# Substitutions in an antibody Fv directed at a HicA family toxin

The surface covered by the binder combined helices and adjoining loops of a type II toxin-antitoxin system HicA family toxin from the Terrabacteria group. All structures described here, like all gains, losses and neutral effects, were computational estimates rather than measurements.

Target sequence: MTRLEKLVELFLRKPSEVSFQDVVKVLEAFGYKERPSKSGHRVFTKMGEYAITVPTVKGRRVKQAYVRKILERLGLEEWYEKQHNP

Starting Fv: VH: EVQLEQSGAELMKPGASVKISCKATGYTFTSAAMEWIKQRPGHSLEWIGEIQPGDGQTYYNEKVKGKVTFTADASSNTAYMQLSSLTSEDSAVYYCAREGKNGAYWGQGTTLTVSS VL: DIELTQSPATLSVTPGDSVSLSCRASQSVLQAFHWYQQKSHESPRLLIKYVVLSLSGIPSRFSGSGSGTDFTLSINSVETEDFGVYFCQQAYGSHSTFGGGTKLDIK

The prefixes H: and L: mark the binder's heavy and light chains, and unprefixed residues belong to the target. Numbering is sequential along each chain. Each candidate was built on the baseline, the best design up to that point, and substitutions were carried forward only where stated.

## Candidate 1

The variant combining H:arginine 98 to asparagine and L:serine 54 to phenylalanine looked like a worse binder than the baseline in the prediction. Before and after, these positions only grazed Gly48 and Lys82, respectively. Elsewhere, L:Tyr50 lost its packing against Leu74, which may have contributed.

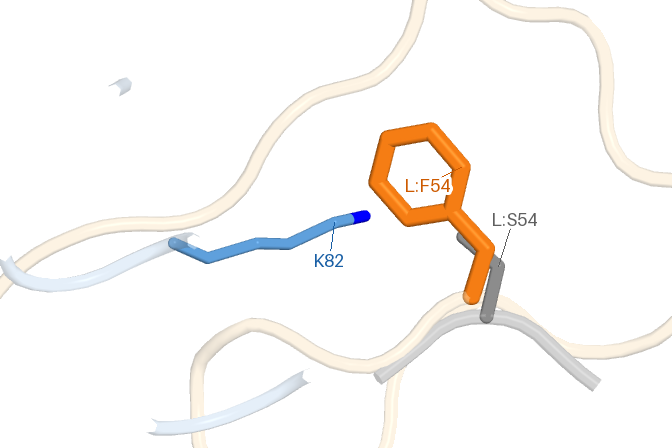
L:serine 54 to phenylalanine near Lys82, with the old side chain gray, the new one orange and the target blue. Each close-up shows one of several predicted models, with close polar atoms joined by dashes; a bond that most other predictions lack is treated as absent in the text.

## Candidate 2

With L:tyrosine 50 to tryptophan, predicted binding was preserved. Both rings lay against Phe30 and Leu74, while a hydrogen bond to Lys46 gave way to one with the Phe30 backbone, apparently an even exchange.

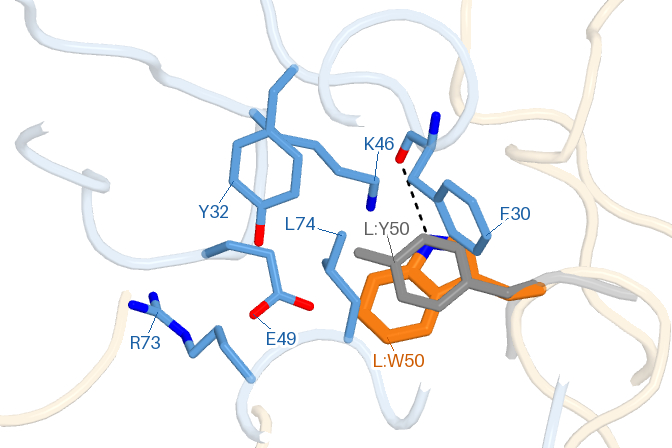
L:tyrosine 50 to tryptophan among Phe30, Lys46 and Leu74.

## Candidate 3

Predicted affinity for the variant with L:leucine 30 to phenylalanine and L:leucine 53 to tyrosine fell sharply. L:Leu30 had rested on Ala29, and L:Leu53 on Gly75, Glu78 and Trp79. The variant could not be placed reliably, so crowding by either ring remained conjecture.

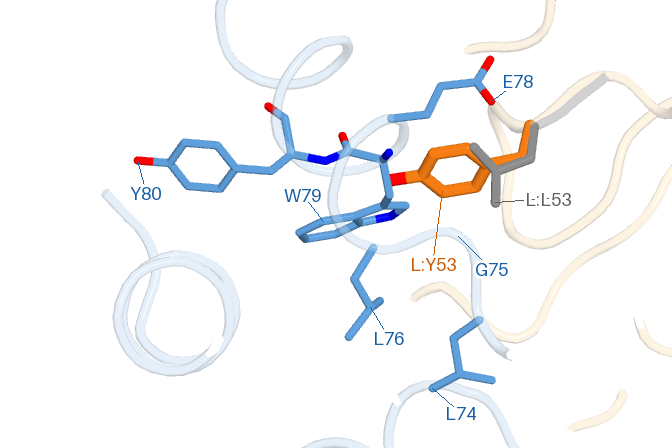
L:leucine 53 to tyrosine, superimposed on the earlier pose, near Gly75, Glu78 and Trp79.

## Candidate 4

The computed effect of L:leucine 30 to valine with L:alanine 32 to tyrosine was to reduce binding greatly. L:Leu30 had contacted Ala29, while L:Ala32 had brushed Ala29, Phe30 and Gly31. No dependable complex emerged. Tyrosine may have been too large so near the target backbone, although its effect was not isolated.

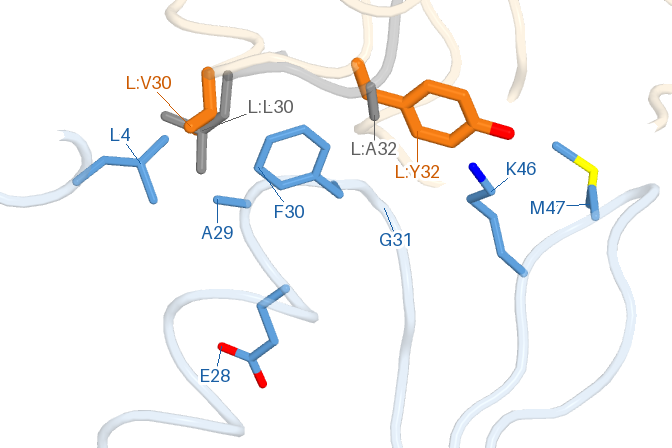
L:alanine 32 to tyrosine and L:leucine 30 to valine near Ala29, Phe30 and Gly31.

## Candidate 5

The binder bearing H:alanine 33 to phenylalanine and H:glutamate 50 to phenylalanine was expected to hold the target less well than the baseline. Both positions had been marginal to the interface. Both new rings met Met47, and H:Phe33 also met Gly48, so the contacts did not explain the decline.

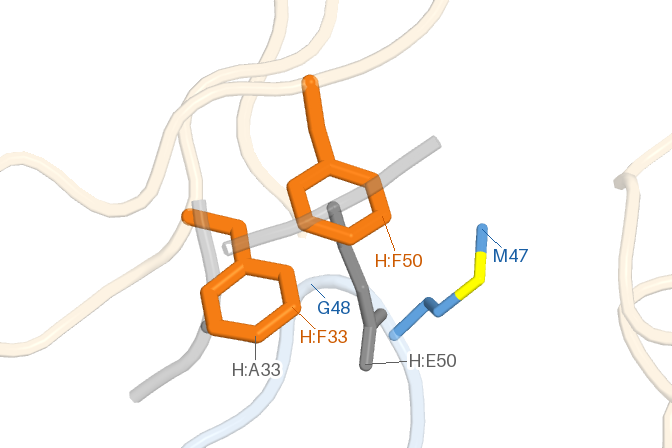
H:alanine 33 and H:glutamate 50, each changed to phenylalanine, beside Met47 and Gly48.

## Candidate 6

Introducing H:arginine 98 to lysine and L:tyrosine 92 to tryptophan kept modelled affinity about level. The lysine gave up a faint contact with Gly48. Where L:Tyr92 had skimmed Glu28 and Lys33, tryptophan hydrogen-bonded to the Glu28 backbone and, through its own backbone, to Lys33, without evident net benefit.

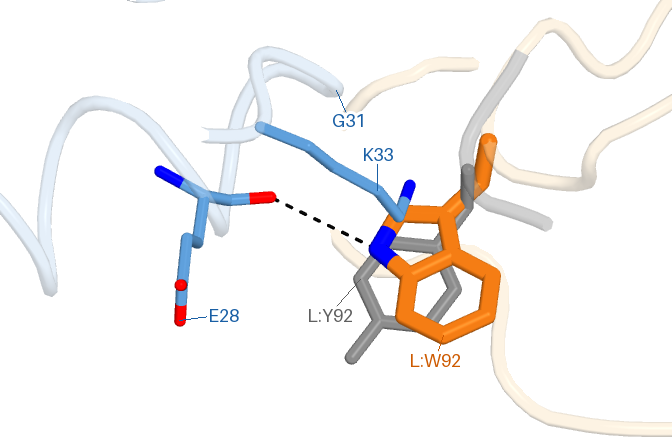
L:tyrosine 92 to tryptophan near Glu28, Gly31 and Lys33.

## Candidate 7

The variant with H:glutamate 50 to tyrosine and L:glutamine 31 to alanine was predicted to be a better binder and became the baseline. H:Tyr50 settled against Met47, which glutamate had hardly reached. L:Ala31 lost glutamine's contact with Leu4 and hydrogen bond to Trp79, but kept the backbone bond to Ala29 and the packing against Phe30 and Trp79.

Elsewhere, H:Glu99 gained packing against Gly48, L:Tyr92 met Glu28, and the L:Tyr50 backbone bonded to Trp79. The smaller alanine may have let neighbouring loops settle closer, though this candidate could not separate the two substitutions.

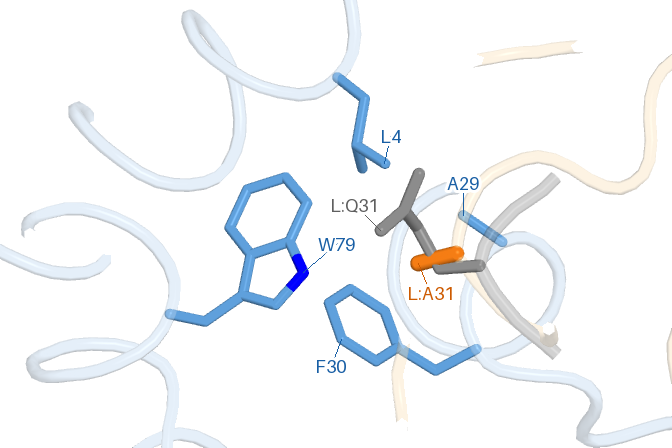
L:glutamine 31 to alanine among Leu4, Ala29, Phe30 and Trp79.

## Candidate 8

With L:alanine 32 to isoleucine, predicted binding was severely diminished. Alanine had formed a backbone-to-backbone hydrogen bond with Ala29, whereas the variant had no convincing bound arrangement. Together with candidate 4, this suggested that the close backbone approach left little room for a larger side chain.

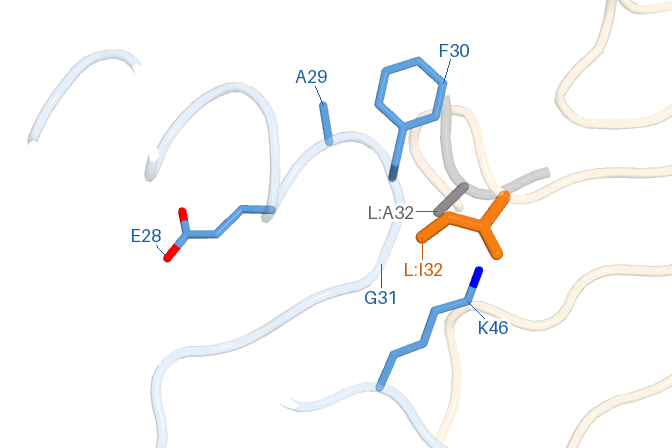
L:alanine 32 to isoleucine beside Ala29, Phe30 and Gly31.

## Candidate 9

Predicted affinity after L:valine 52 to aspartate and L:tyrosine 92 to valine dropped steeply. L:Val52 had lain against Trp79 and Lys82, and L:Tyr92 against Glu28, their backbones bonding to Lys82 and Lys33, respectively. The variant's placement was uncertain. A charge beside Trp79, the loss of aromatic packing, or both could have been responsible.

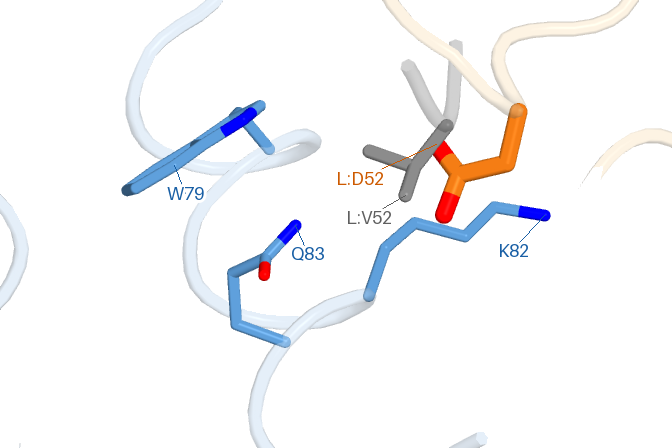
L:valine 52 to aspartate near Trp79, Lys82 and Gln83.

## Candidate 10

The effect of L:tyrosine 50 to tryptophan on the current baseline was to improve computed binding, and it was carried forward. Tyrosine had contacted Phe30 and Lys46, and the larger indole also reached Tyr32, Glu49 and Leu74. It hydrogen-bonded to the Phe30 backbone instead of Lys46, while the backbone bond to Trp79 persisted.

L:His34 now bonded to Lys46, L:Lys49 formed a salt bridge with Glu49, and H:Glu99 replaced H:Ser31 against target Tyr50. Since this substitution had been neutral in candidate 2, its benefit apparently depended on the changes from candidate 7.

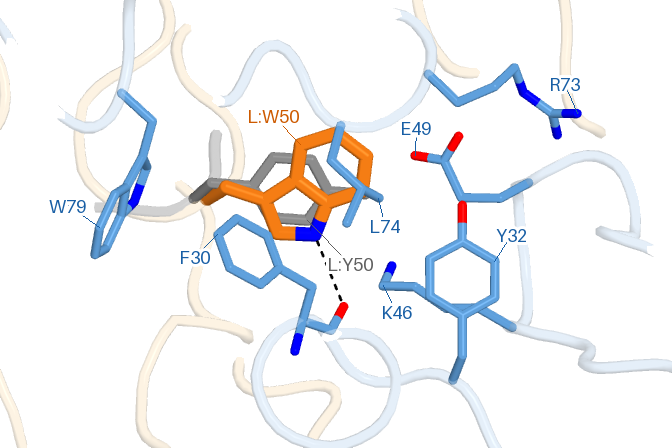
L:tyrosine 50 to tryptophan among Phe30, Tyr32, Lys46, Glu49 and Leu74.

## Candidate 11

The binder bearing the reversion H:tyrosine 50 to glutamate was expected to bind about as well as the baseline. Neither residue held a stable target contact, although H:Thr30 gained one with target Tyr50. This indifference pointed to L:Ala31 as the likelier source of the gain in candidate 7. H:Tyr50 was retained.

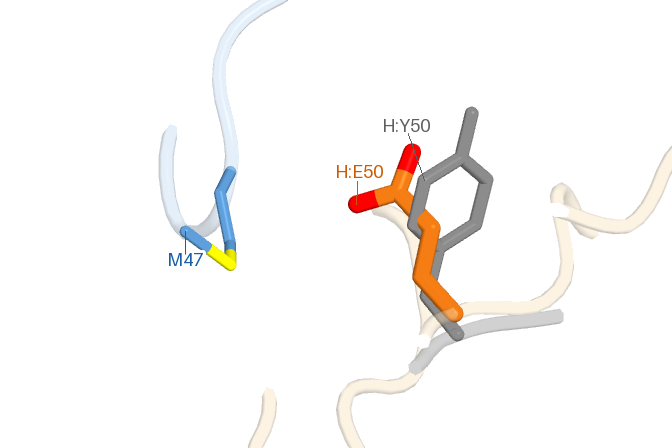
H:tyrosine 50 to glutamate near Met47.

## Candidate 12

Introducing L:leucine 53 to methionine left predicted affinity essentially unchanged. Methionine kept the contacts with Glu78 and Trp79 but lost Gly75, while H:Trp106 replaced H:Trp47 against Met47. A flexible hydrophobic side chain of similar size seemed acceptable on this helix.

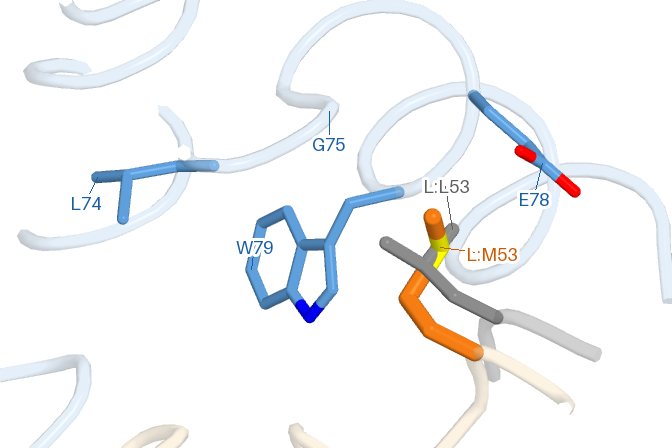
L:leucine 53 to methionine beside Gly75, Glu78 and Trp79.

## Candidate 13

The variant combining H:tyrosine 50 to phenylalanine and L:leucine 53 to tryptophan looked like a far worse binder when modelled. H:Phe50 gained contact with Met47, while L:Trp53 lay against Leu74 and Gly75, abandoning Glu78 and Trp79. As in candidate 3, an aromatic replacement for L:Leu53 may have fitted the helix poorly, but neither candidate tested it alone.

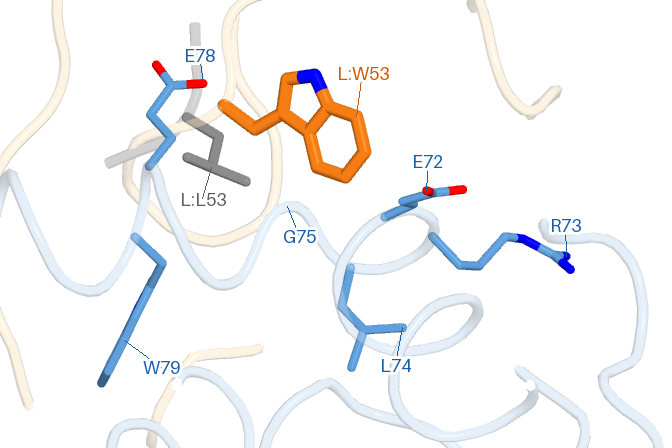
L:leucine 53 to tryptophan near Leu74, Gly75, Glu78 and Trp79.

## Candidate 14

With H:glutamate 35 to serine and L:serine 54 to tryptophan, computed binding was diminished. The short serine largely withdrew from Met47. Tryptophan leaned on Lys82, previously only grazed from this position, but L:Val52 lost its backbone bond to that lysine. Packing between L:Trp50 and Glu49, and between H:Glu99 and target Tyr50, also disappeared. These losses seemingly outweighed a new salt bridge from H:Glu99 to Lys46.

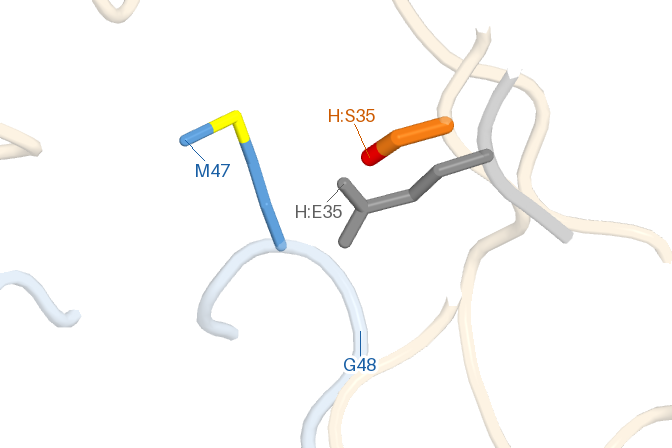
H:glutamate 35 to serine beside Met47 and Gly48.

## Candidate 15

Predicted affinity for the variant with L:alanine 91 to aspartate and L:serine 96 to alanine rose, and both substitutions entered the baseline. L:Ala91 had scarcely reached Gly31, Lys33 and Lys46, whereas aspartate formed a salt bridge with Lys46 and a backbone hydrogen bond to Lys33. Neither L:Ser96 nor L:Ala96 engaged the target steadily.

Elsewhere, H:Gln57 bonded to the Pro36 backbone, H:Trp106 met Met47, and L:Tyr92 met Ala29. Charge pairing with Lys46 was the most plausible explanation, although the aspartate was not tested separately.

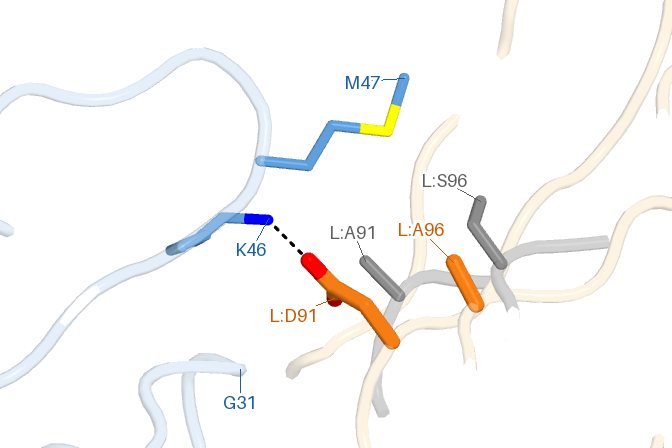
L:alanine 91 to aspartate and L:serine 96 to alanine near Gly31, Lys46 and Met47.

## Candidate 16

Changing L:leucine 30 to phenylalanine did essentially nothing to predicted binding. Either side chain rested on Ala29, and the contacts of H:Gln57 with Pro36 and H:Trp106 with Met47 were lost without clear cost. This tolerance, albeit on a later baseline, implicated L:Tyr53 in the decline of candidate 3.

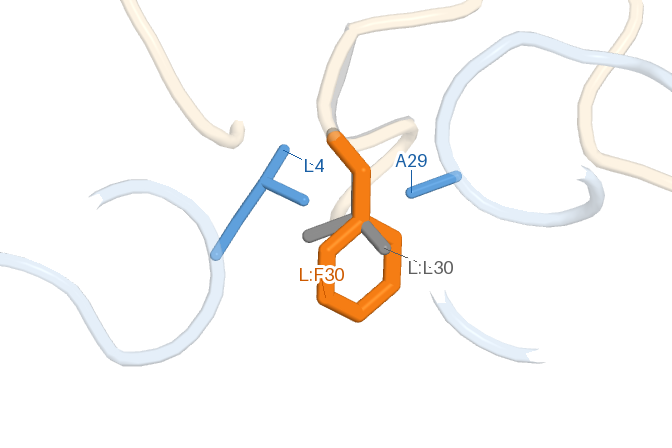
L:leucine 30 to phenylalanine near Leu4 and Ala29.

## The resulting design and the target's preferences

Candidate 15 was the best design overall, with a confidently modelled interface and far better predicted binding than the starting Fv. It carried H:Tyr50, L:Ala31, L:Trp50, L:Asp91 and L:Ala96.

Final Fv: VH: EVQLEQSGAELMKPGASVKISCKATGYTFTSAAMEWIKQRPGHSLEWIGYIQPGDGQTYYNEKVKGKVTFTADASSNTAYMQLSSLTSEDSAVYYCAREGKNGAYWGQGTTLTVSS VL: DIELTQSPATLSVTPGDSVSLSCRASQSVLAAFHWYQQKSHESPRLLIKWVVLSLSGIPSRFSGSGSGTDFTLSINSVETEDFGVYFCQQDYGSHATFGGGTKLDIK

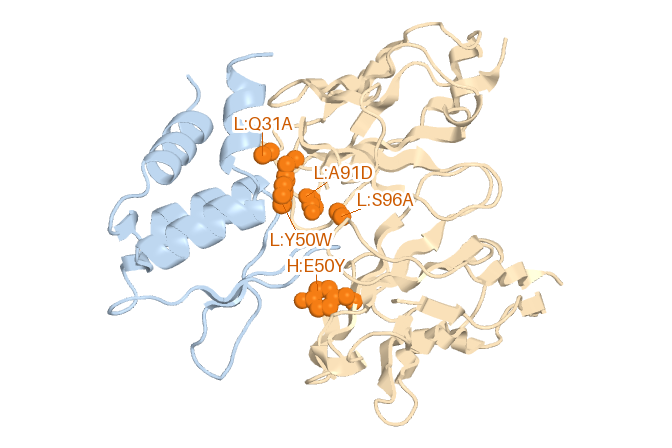
The final complex, with the target pale blue, the binder pale orange and side chains differing from the start as orange spheres.

The predictions favored small side chains at L:31 and L:32, where the binder's backbone bonded to Ala29. In that setting they favored tryptophan at L:50, spanning Phe30, Tyr32, Lys46 and Leu74, and probably an acidic residue at L:91 opposite Lys46. The helix around Trp79 appeared to suit moderately sized hydrophobic residues: valine at L:52 and leucine or methionine at L:53.

The heavy chain covered the target's loops, with H:Glu35 against Met47, H:Asp55 paired with Arg35, and H:Glu99 along Gly48 to Tyr50. There was some latitude at L:30 and H:50.

The predictions argued most directly against enlarging L:Ala32. Evidence from paired substitutions also discouraged aromatic residues at L:53, L:54 and H:33, aspartate at L:52, and shortening H:Glu35 or L:Tyr92. Added bulk seemed useful only where the surrounding backbone bonds and packing could be maintained.